Biochemist: The site on this Novosphingobium acylphosphatase mixes exposed loop backbone with aromatic and charged side chains. How does a minibinder cover the greasy parts while giving the polar groups partners in place of water?

Target sequence: MVQCCRVVISGRVQGVFFREWTVGVARELGVTGWVRNCSDGTVEVKAMGAPHLLDQFTARLREGSPASQVTAVQVESPAPEDFRGSSRRQTV

Starting binder: MTPEEFARLMKRRYERLAAEDPSSLEAYAYGQIWGFYALRGHPPSPEELLREQGREGLLRALDEEIRDTGAPDGKEALRIAKEIVEREFQ

Here is the predicted structure of the unmutated complex.
Amino acid sequence: MVQCCRVVISGRVQGVFFREWTVGVARELGVTGWVRNCSDGTVEVKAMGAPHLLDQFTARLREGSPASQVTAVQVESPAPEDFRGSSRRQTV
Amino acid sequence: MTPEEFARLMKRRYERLAAEDPSSLEAYAYGQIWGFYALRGHPPSPEELLREQGREGLLRALDEEIRDTGAPDGKEALRIAKEIVEREFQ
Repeated sequence: MVQCCRVVISGRVQGVFFREWTVGVARELGVTGWVRNCSDGTVEVKAMGAPHLLDQFTARLREGSPASQVTAVQVESPAPEDFRGSSRRQTV
Repeated sequence: MTPEEFARLMKRRYERLAAEDPSSLEAYAYGQIWGFYALRGHPPSPEELLREQGREGLLRALDEEIRDTGAPDGKEALRIAKEIVEREFQ
């Protein structure tokens, strides 16, 4: 069964290539979706996959990219369908 | 200087400064530069390595990150990172 989640990551997470790192982790795990920088300084991810892969994926997001400092990870499931930000996106 | 030599220098400076003051903008800037290299594997060819990970490739990546970064401290650190690259990546 495929599920969706929305993840909001806070901390020193922009300008540290977090989006690129997130795409790499998603490809490694077989999770699809997108990632974007938000104007408030957070990173937002929408991810789709098997529940156990989403659990592994969100655990990896708590580690963060090299030189990042993650202070919070908020997970919602199921993810809202309407999140279209003004920030650039990368498909996960 | 090769991209590999520059990456090692940036990693060393990041590690020293982050141990001393992890919240400083200077530590952040070195971390942004080192993070660029830490995520990237070896490109297939020397031409790709120099184009993508040399001075000009790194400056292009930093410019893109400045445009995409909403956090003010992250954006300011990226400007400092550009100055470091322009001054030191020879």

Structural biologist: We can follow that through trials, each made on the current lead and compared with it. All structures and effects on binding here are computed, not measured.

Biochemist: The first trial is G35S, in the binder's second helix.

Structural biologist: It is predicted to bind better and becomes the current lead. Glycine only grazes the target's F17 and P66, whereas serine packs against V16 and hydrogen-bonds to the P66 backbone. The binder's Q32 also settles against target G15. A small hydroxyl seems well suited to reaching backbone here.

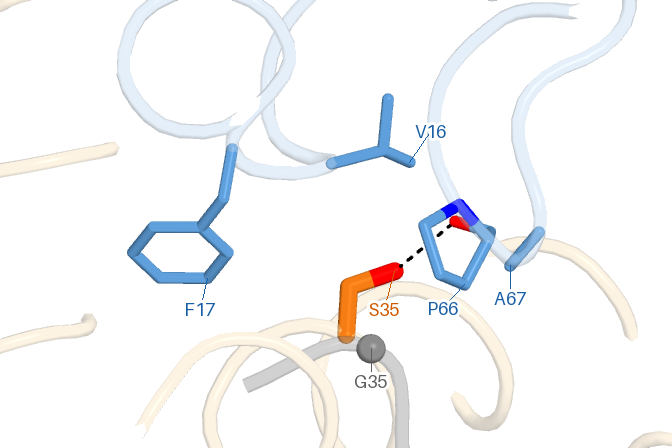
G35S beside target V16, F17, P66 and A67, with the old side chain gray, the new one orange and target residues blue. Here and below, any dashes link polar atoms that lie close in one sampled model; the text counts only contacts that most of the models share.

Biochemist: What about L25I and Q32S in that helix, with L78A in the fifth?

Structural biologist: Predicted binding is about the same, so none is kept. S32 replaces packing on target G15 with a hydrogen bond to its backbone, while positions 25 and 78 lose faint contacts. Binder A61 and L62 meet target F17, and E65 bonds to the G15 backbone. Gains and losses may cancel.

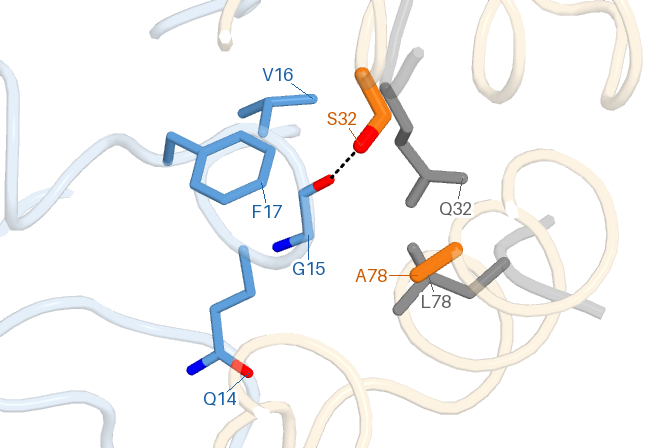
Q32S and L78A near target Q14, G15, V16 and F17.

Biochemist: And Y28A and W34L in the second helix, with G70A in a loop?

Structural biologist: That design is far less likely to bind, by the model. Y28 packs on target R12 and V16 and hydrogen-bonds to the Q14 backbone, and alanine does neither. L34 loses a light touch on P66, A70 adds packing on target S39, and binder Y14 and P22 lose their contacts. I suspect the missing tyrosine, but it isn't tested alone.

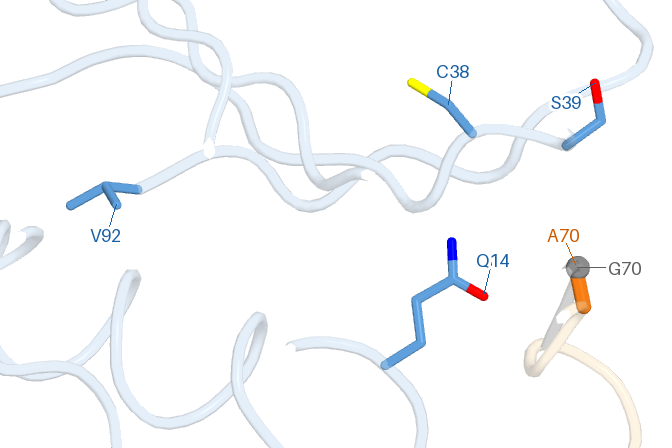
G70A with target Q14, C38 and S39.

Biochemist: Suppose we make only Q32Y.

Structural biologist: Predicted binding is much worse. Glutamine lies against target G15, but with tyrosine the model finds no reliable placement for the binder. The ring may be too bulky so close to the target's backbone.

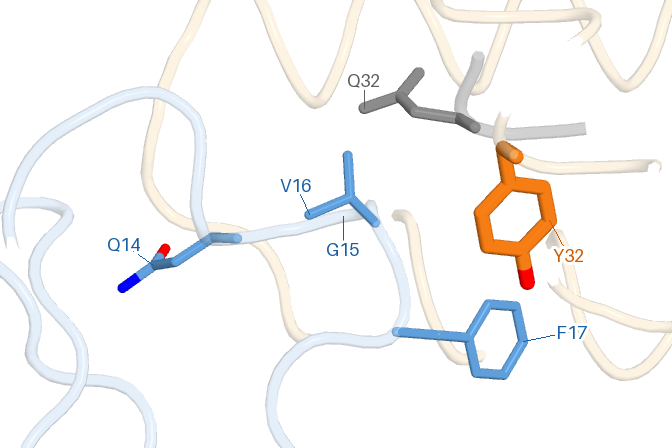
Q32Y beside target Q14, G15, V16 and F17.

Biochemist: How about Y14W in the first helix, plus S35F and A38S in the second?

Structural biologist: By the model, binding becomes far less likely. In the current lead, these positions touch target A67, V16 and P66, but the variant has no dependable pose. Phenylalanine removes the hydroxyl at 35 and could crowd that space, though the other changes may contribute.

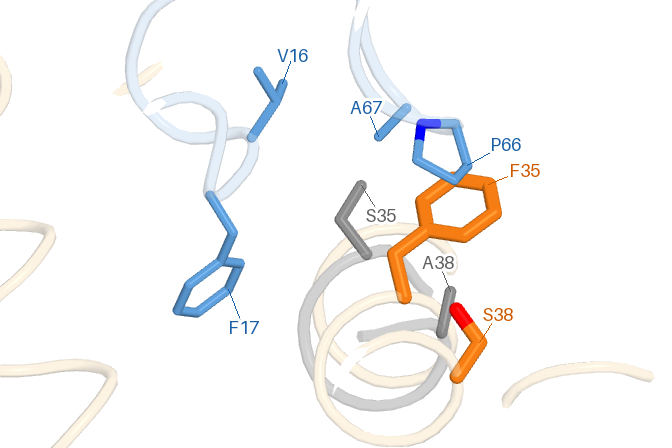
S35F and A38S near target V16, F17, P66 and A67.

Biochemist: What does D73P do in the fifth helix?

Structural biologist: It is predicted to bind much worse. Aspartate only brushes target R12, and proline makes no lasting contact. Nearby, binder A71 loses its backbone hydrogen bond to target Q14, so proline may distort the adjoining loop.

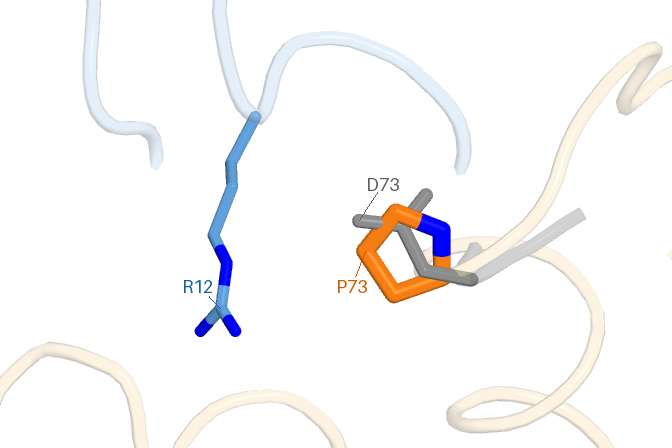
D73P near target R12.

Biochemist: And D68F, in the fourth helix?

Structural biologist: The model makes that one less likely to bind. D68 packs against target R19 and forms a salt bridge with it. Phenylalanine keeps the backbone hydrogen bond to N37 but packs on Q90 instead, which apparently doesn't repay the lost charge pairing.

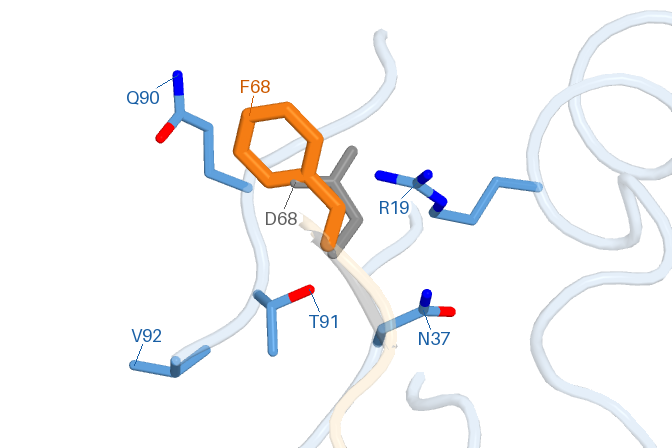
D68F with target R19, N37 and Q90.

Biochemist: Back in the second helix, what about L39V?

Structural biologist: This one is predicted to bind better, and takes over as the current lead. Leucine touches target F17, W21 and P66, while valine keeps just the aromatics. Binder W34 now packs on P66, and R40 on F17. The shorter side chain may let its neighbors sit closer.

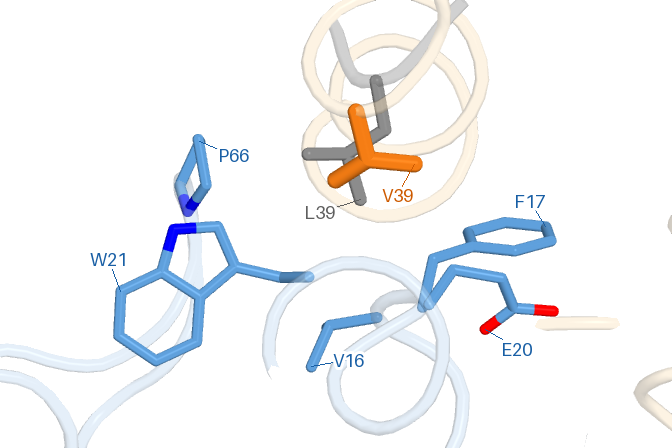
L39V among target F17, W21 and P66.

Biochemist: Does A18Y, in the first helix, make a difference?

Structural biologist: Predicted binding hardly moves, and alanine stays. Tyrosine reaches target Q69 where alanine has no regular partner, but an added contact need not be a useful one.

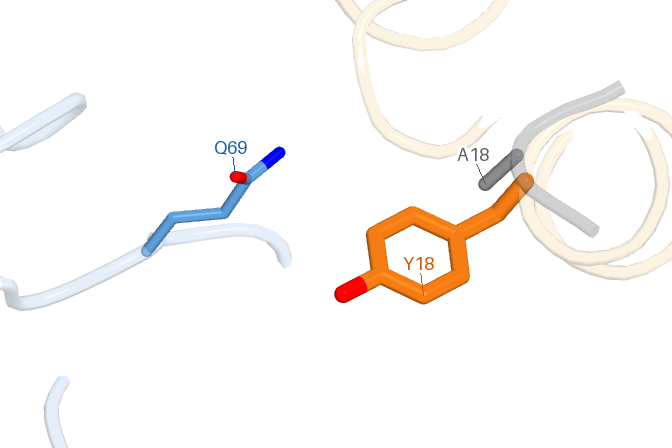
A18Y beside target Q69.

Biochemist: Take P22K in a loop, V39L, and E65Y in the fourth helix.

Structural biologist: Together they are predicted to bind far worse. K22 preserves the backbone hydrogen bonds to target R12 and Q69, and L39 regains P66 but undoes a favorable change. Y65 packs on G15, F17 and E20 and hydrogen-bonds to E20, giving up glutamate's salt bridge to R19. Despite the added contacts, the ring may fit poorly, but it isn't isolated here.

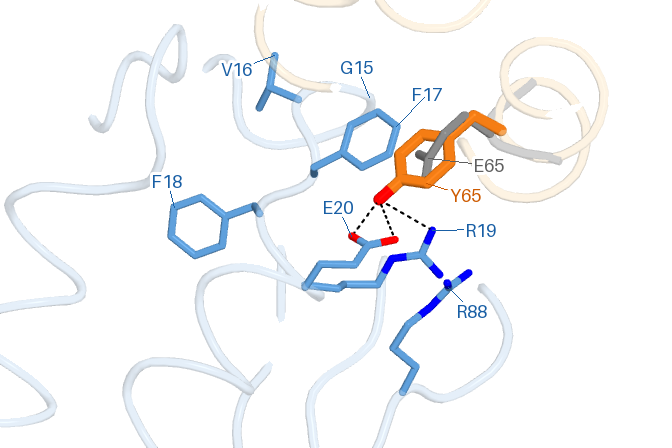
E65Y with target G15, F17, R19 and E20.

Biochemist: What if E65Y comes with the loop changes S24D and G70H?

Structural biologist: The result is much less likely to bind, by the model. Y65 makes the same exchange, D24 loses a slight contact with target R12, and H70 adds packing on N37, C38 and S39. Binder P22 and S23 lose backbone hydrogen bonds to Q69 and R12, respectively, so fitting the larger residues may disturb that loop.

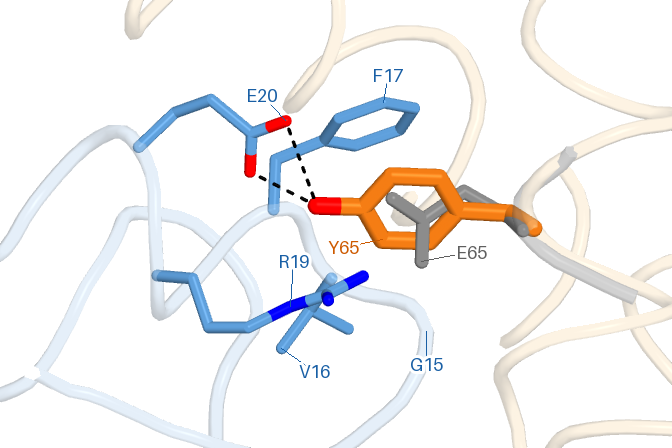
E65Y near target G15, V16, F17, R19 and E20.

Biochemist: How does F36Y fare in the second helix?

Structural biologist: It is predicted to bind worse. Both rings pack on target F17, so the contacts don't explain the drop. Partly burying an unpaired hydroxyl is one possibility.

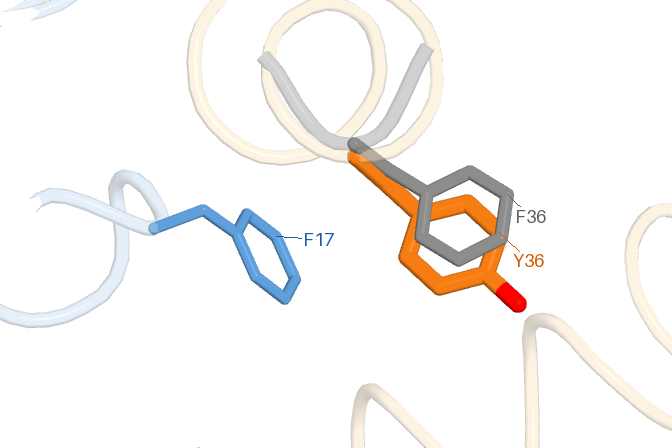
F36Y beside target F17.

Biochemist: And Y14R, S35D and E65Y together?

Structural biologist: Binding is far less likely, by the model, and no trustworthy pose emerges. Aspartate would put a charge where serine meets target V16 and the P66 backbone, which could be costly. But the changes also replace the tyrosine on A67 and the glutamate paired with R19, so the cause is unresolved.

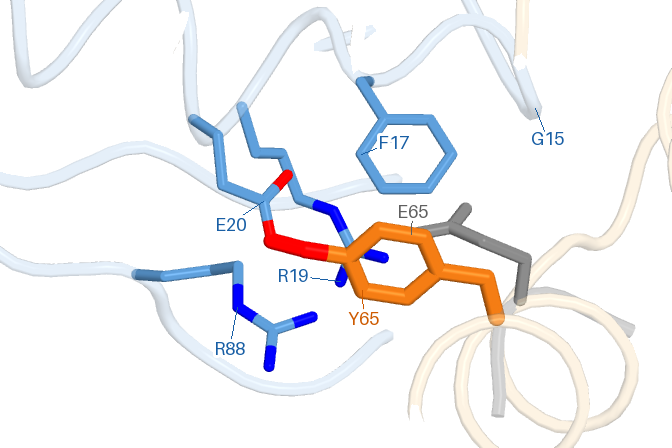
E65Y with target G15, F17, R19 and E20.

Biochemist: What happens with D68E?

Structural biologist: The two are about equally likely to bind, by the model, so D68 remains. Glutamate preserves the packing and salt bridge with target R19 and the backbone bond to N37. Considered alongside D68F, this suggests that charge matters more than exact length.

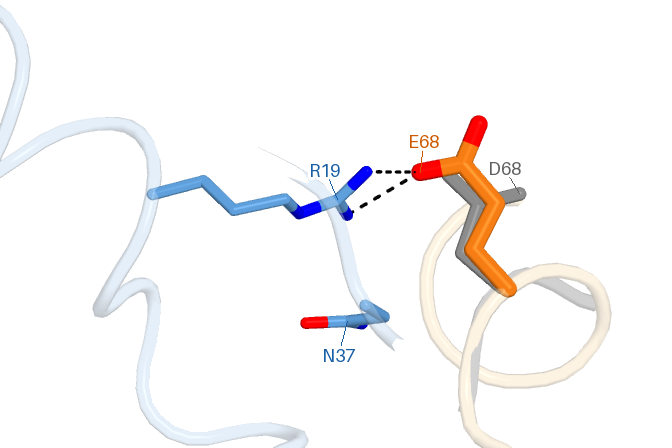
D68E with target R19 and N37.

Biochemist: Consider Q32S, the loop change G41R, and E65S.

Structural biologist: The combination is predicted to bind better, and all three enter the current lead. S32 hydrogen-bonds to the target's G15 backbone, while binder position 41 makes no stable contact before or after. Serine at 65 gives up the R19 salt bridge and most packing on F17, but removes a negative charge near target E20. Binder S35 and A61 take up contact with F17 as V39 and R40 release it. Less repulsion and a closer fit could both help, but no single change can be credited.

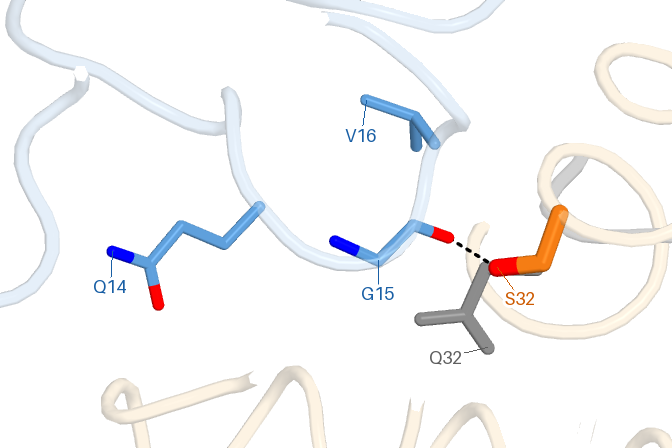
Q32S beside target Q14, G15 and V16.

Biochemist: What about S24L, Y28V and L78I?

Structural biologist: Predicted binding is much worse, and the binder shifts position. Valine merely grazes target F17, abandoning the tyrosine's contacts with R12, Q14 and V16. Positions 24 and 78 lose contact, as does binder P22, and S35 leaves V16. This again suggests that Y28 is an anchor, though again it changes in company.

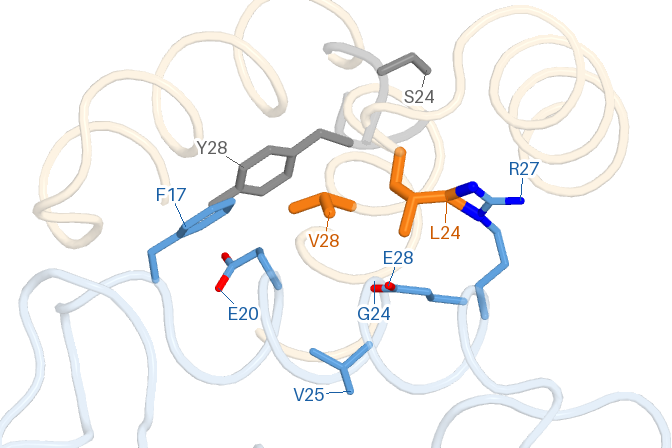
Y28V and S24L, with the old binder laid onto the new pose, near target F17, E20, G24 and V25.

Biochemist: And L62N, in the fourth helix?

Structural biologist: By the model, it is far less likely to bind. Leucine packs on target F17, and with asparagine no convincing pose is found. A polar amide probably covers that ring poorly, and might also weaken the binder's own packing.

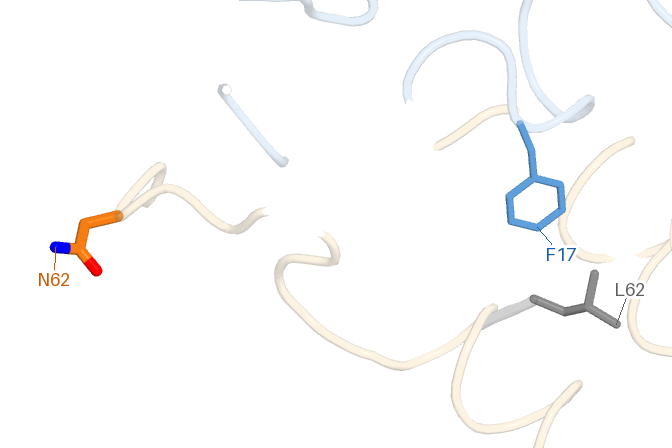
L62N near target F17, with the variant laid onto the earlier design's pose.

Biochemist: How about T69E, in the loop after that helix?

Structural biologist: It is predicted to bind worse. Threonine only skims target Q14, G15 and N37, whereas glutamate packs on Q14 and hydrogen-bonds to the G15 backbone. However, binder A71 loses its backbone bond to Q14, as with D73P. The new contacts may come at the expense of the loop's fit.

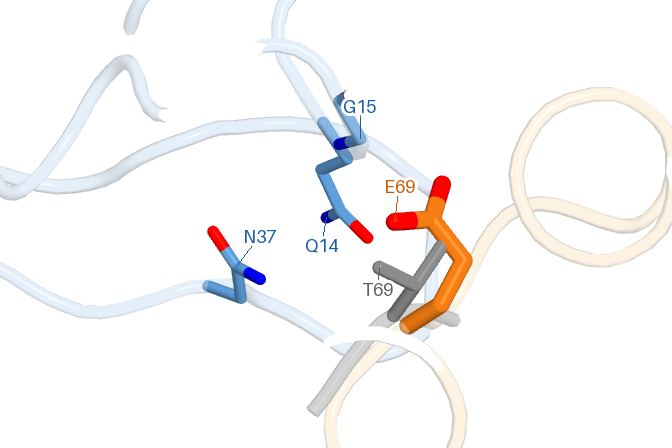
T69E with target Q14, G15 and N37.

Biochemist: Which design comes out best overall?

Structural biologist: The one carrying Q32S, G35S, L39V, G41R and E65S. It is predicted to bind far better than the start, with a confidently modelled interface.

Final binder: MTPEEFARLMKRRYERLAAEDPSSLEAYAYGSIWSFYAVRRHPPSPEELLREQGREGLLRALDESIRDTGAPDGKEALRIAKEIVEREFQ

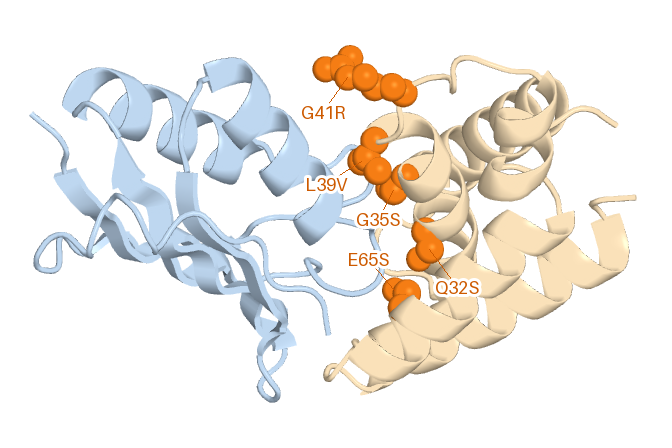
The whole final complex, with the target pale blue, the binder pale orange and side chains that differ from the start as orange spheres.

Biochemist: So what does this target want from a binder?

Structural biologist: The predictions favor small polar side chains facing its backbone: binder S32 bonds to G15, and S35, in the final pose, to A67. They favor nonpolar cover for its aromatics, with F36, A61 and L62 on F17 and a compact V39 on W21. Binder Y28 appears to anchor the R12, Q14 and V16 patch, while Y14, W34 and A38 cover P66 and A67. Position 68 prefers an acid facing R19, whereas 65, near target E20, accepts serine.

They also favor preserving the backbone hydrogen bonds from binder P22 and S23 to target R12, and from G70 and A71 to Q14. The changes to avoid are a ring at 32, added polarity at 36 or 62, glutamate at 69 and proline at 73. Bulk or charge at 35, tyrosine at 65 and a smaller residue at 28 also look unfavorable, though those appear only in combinations.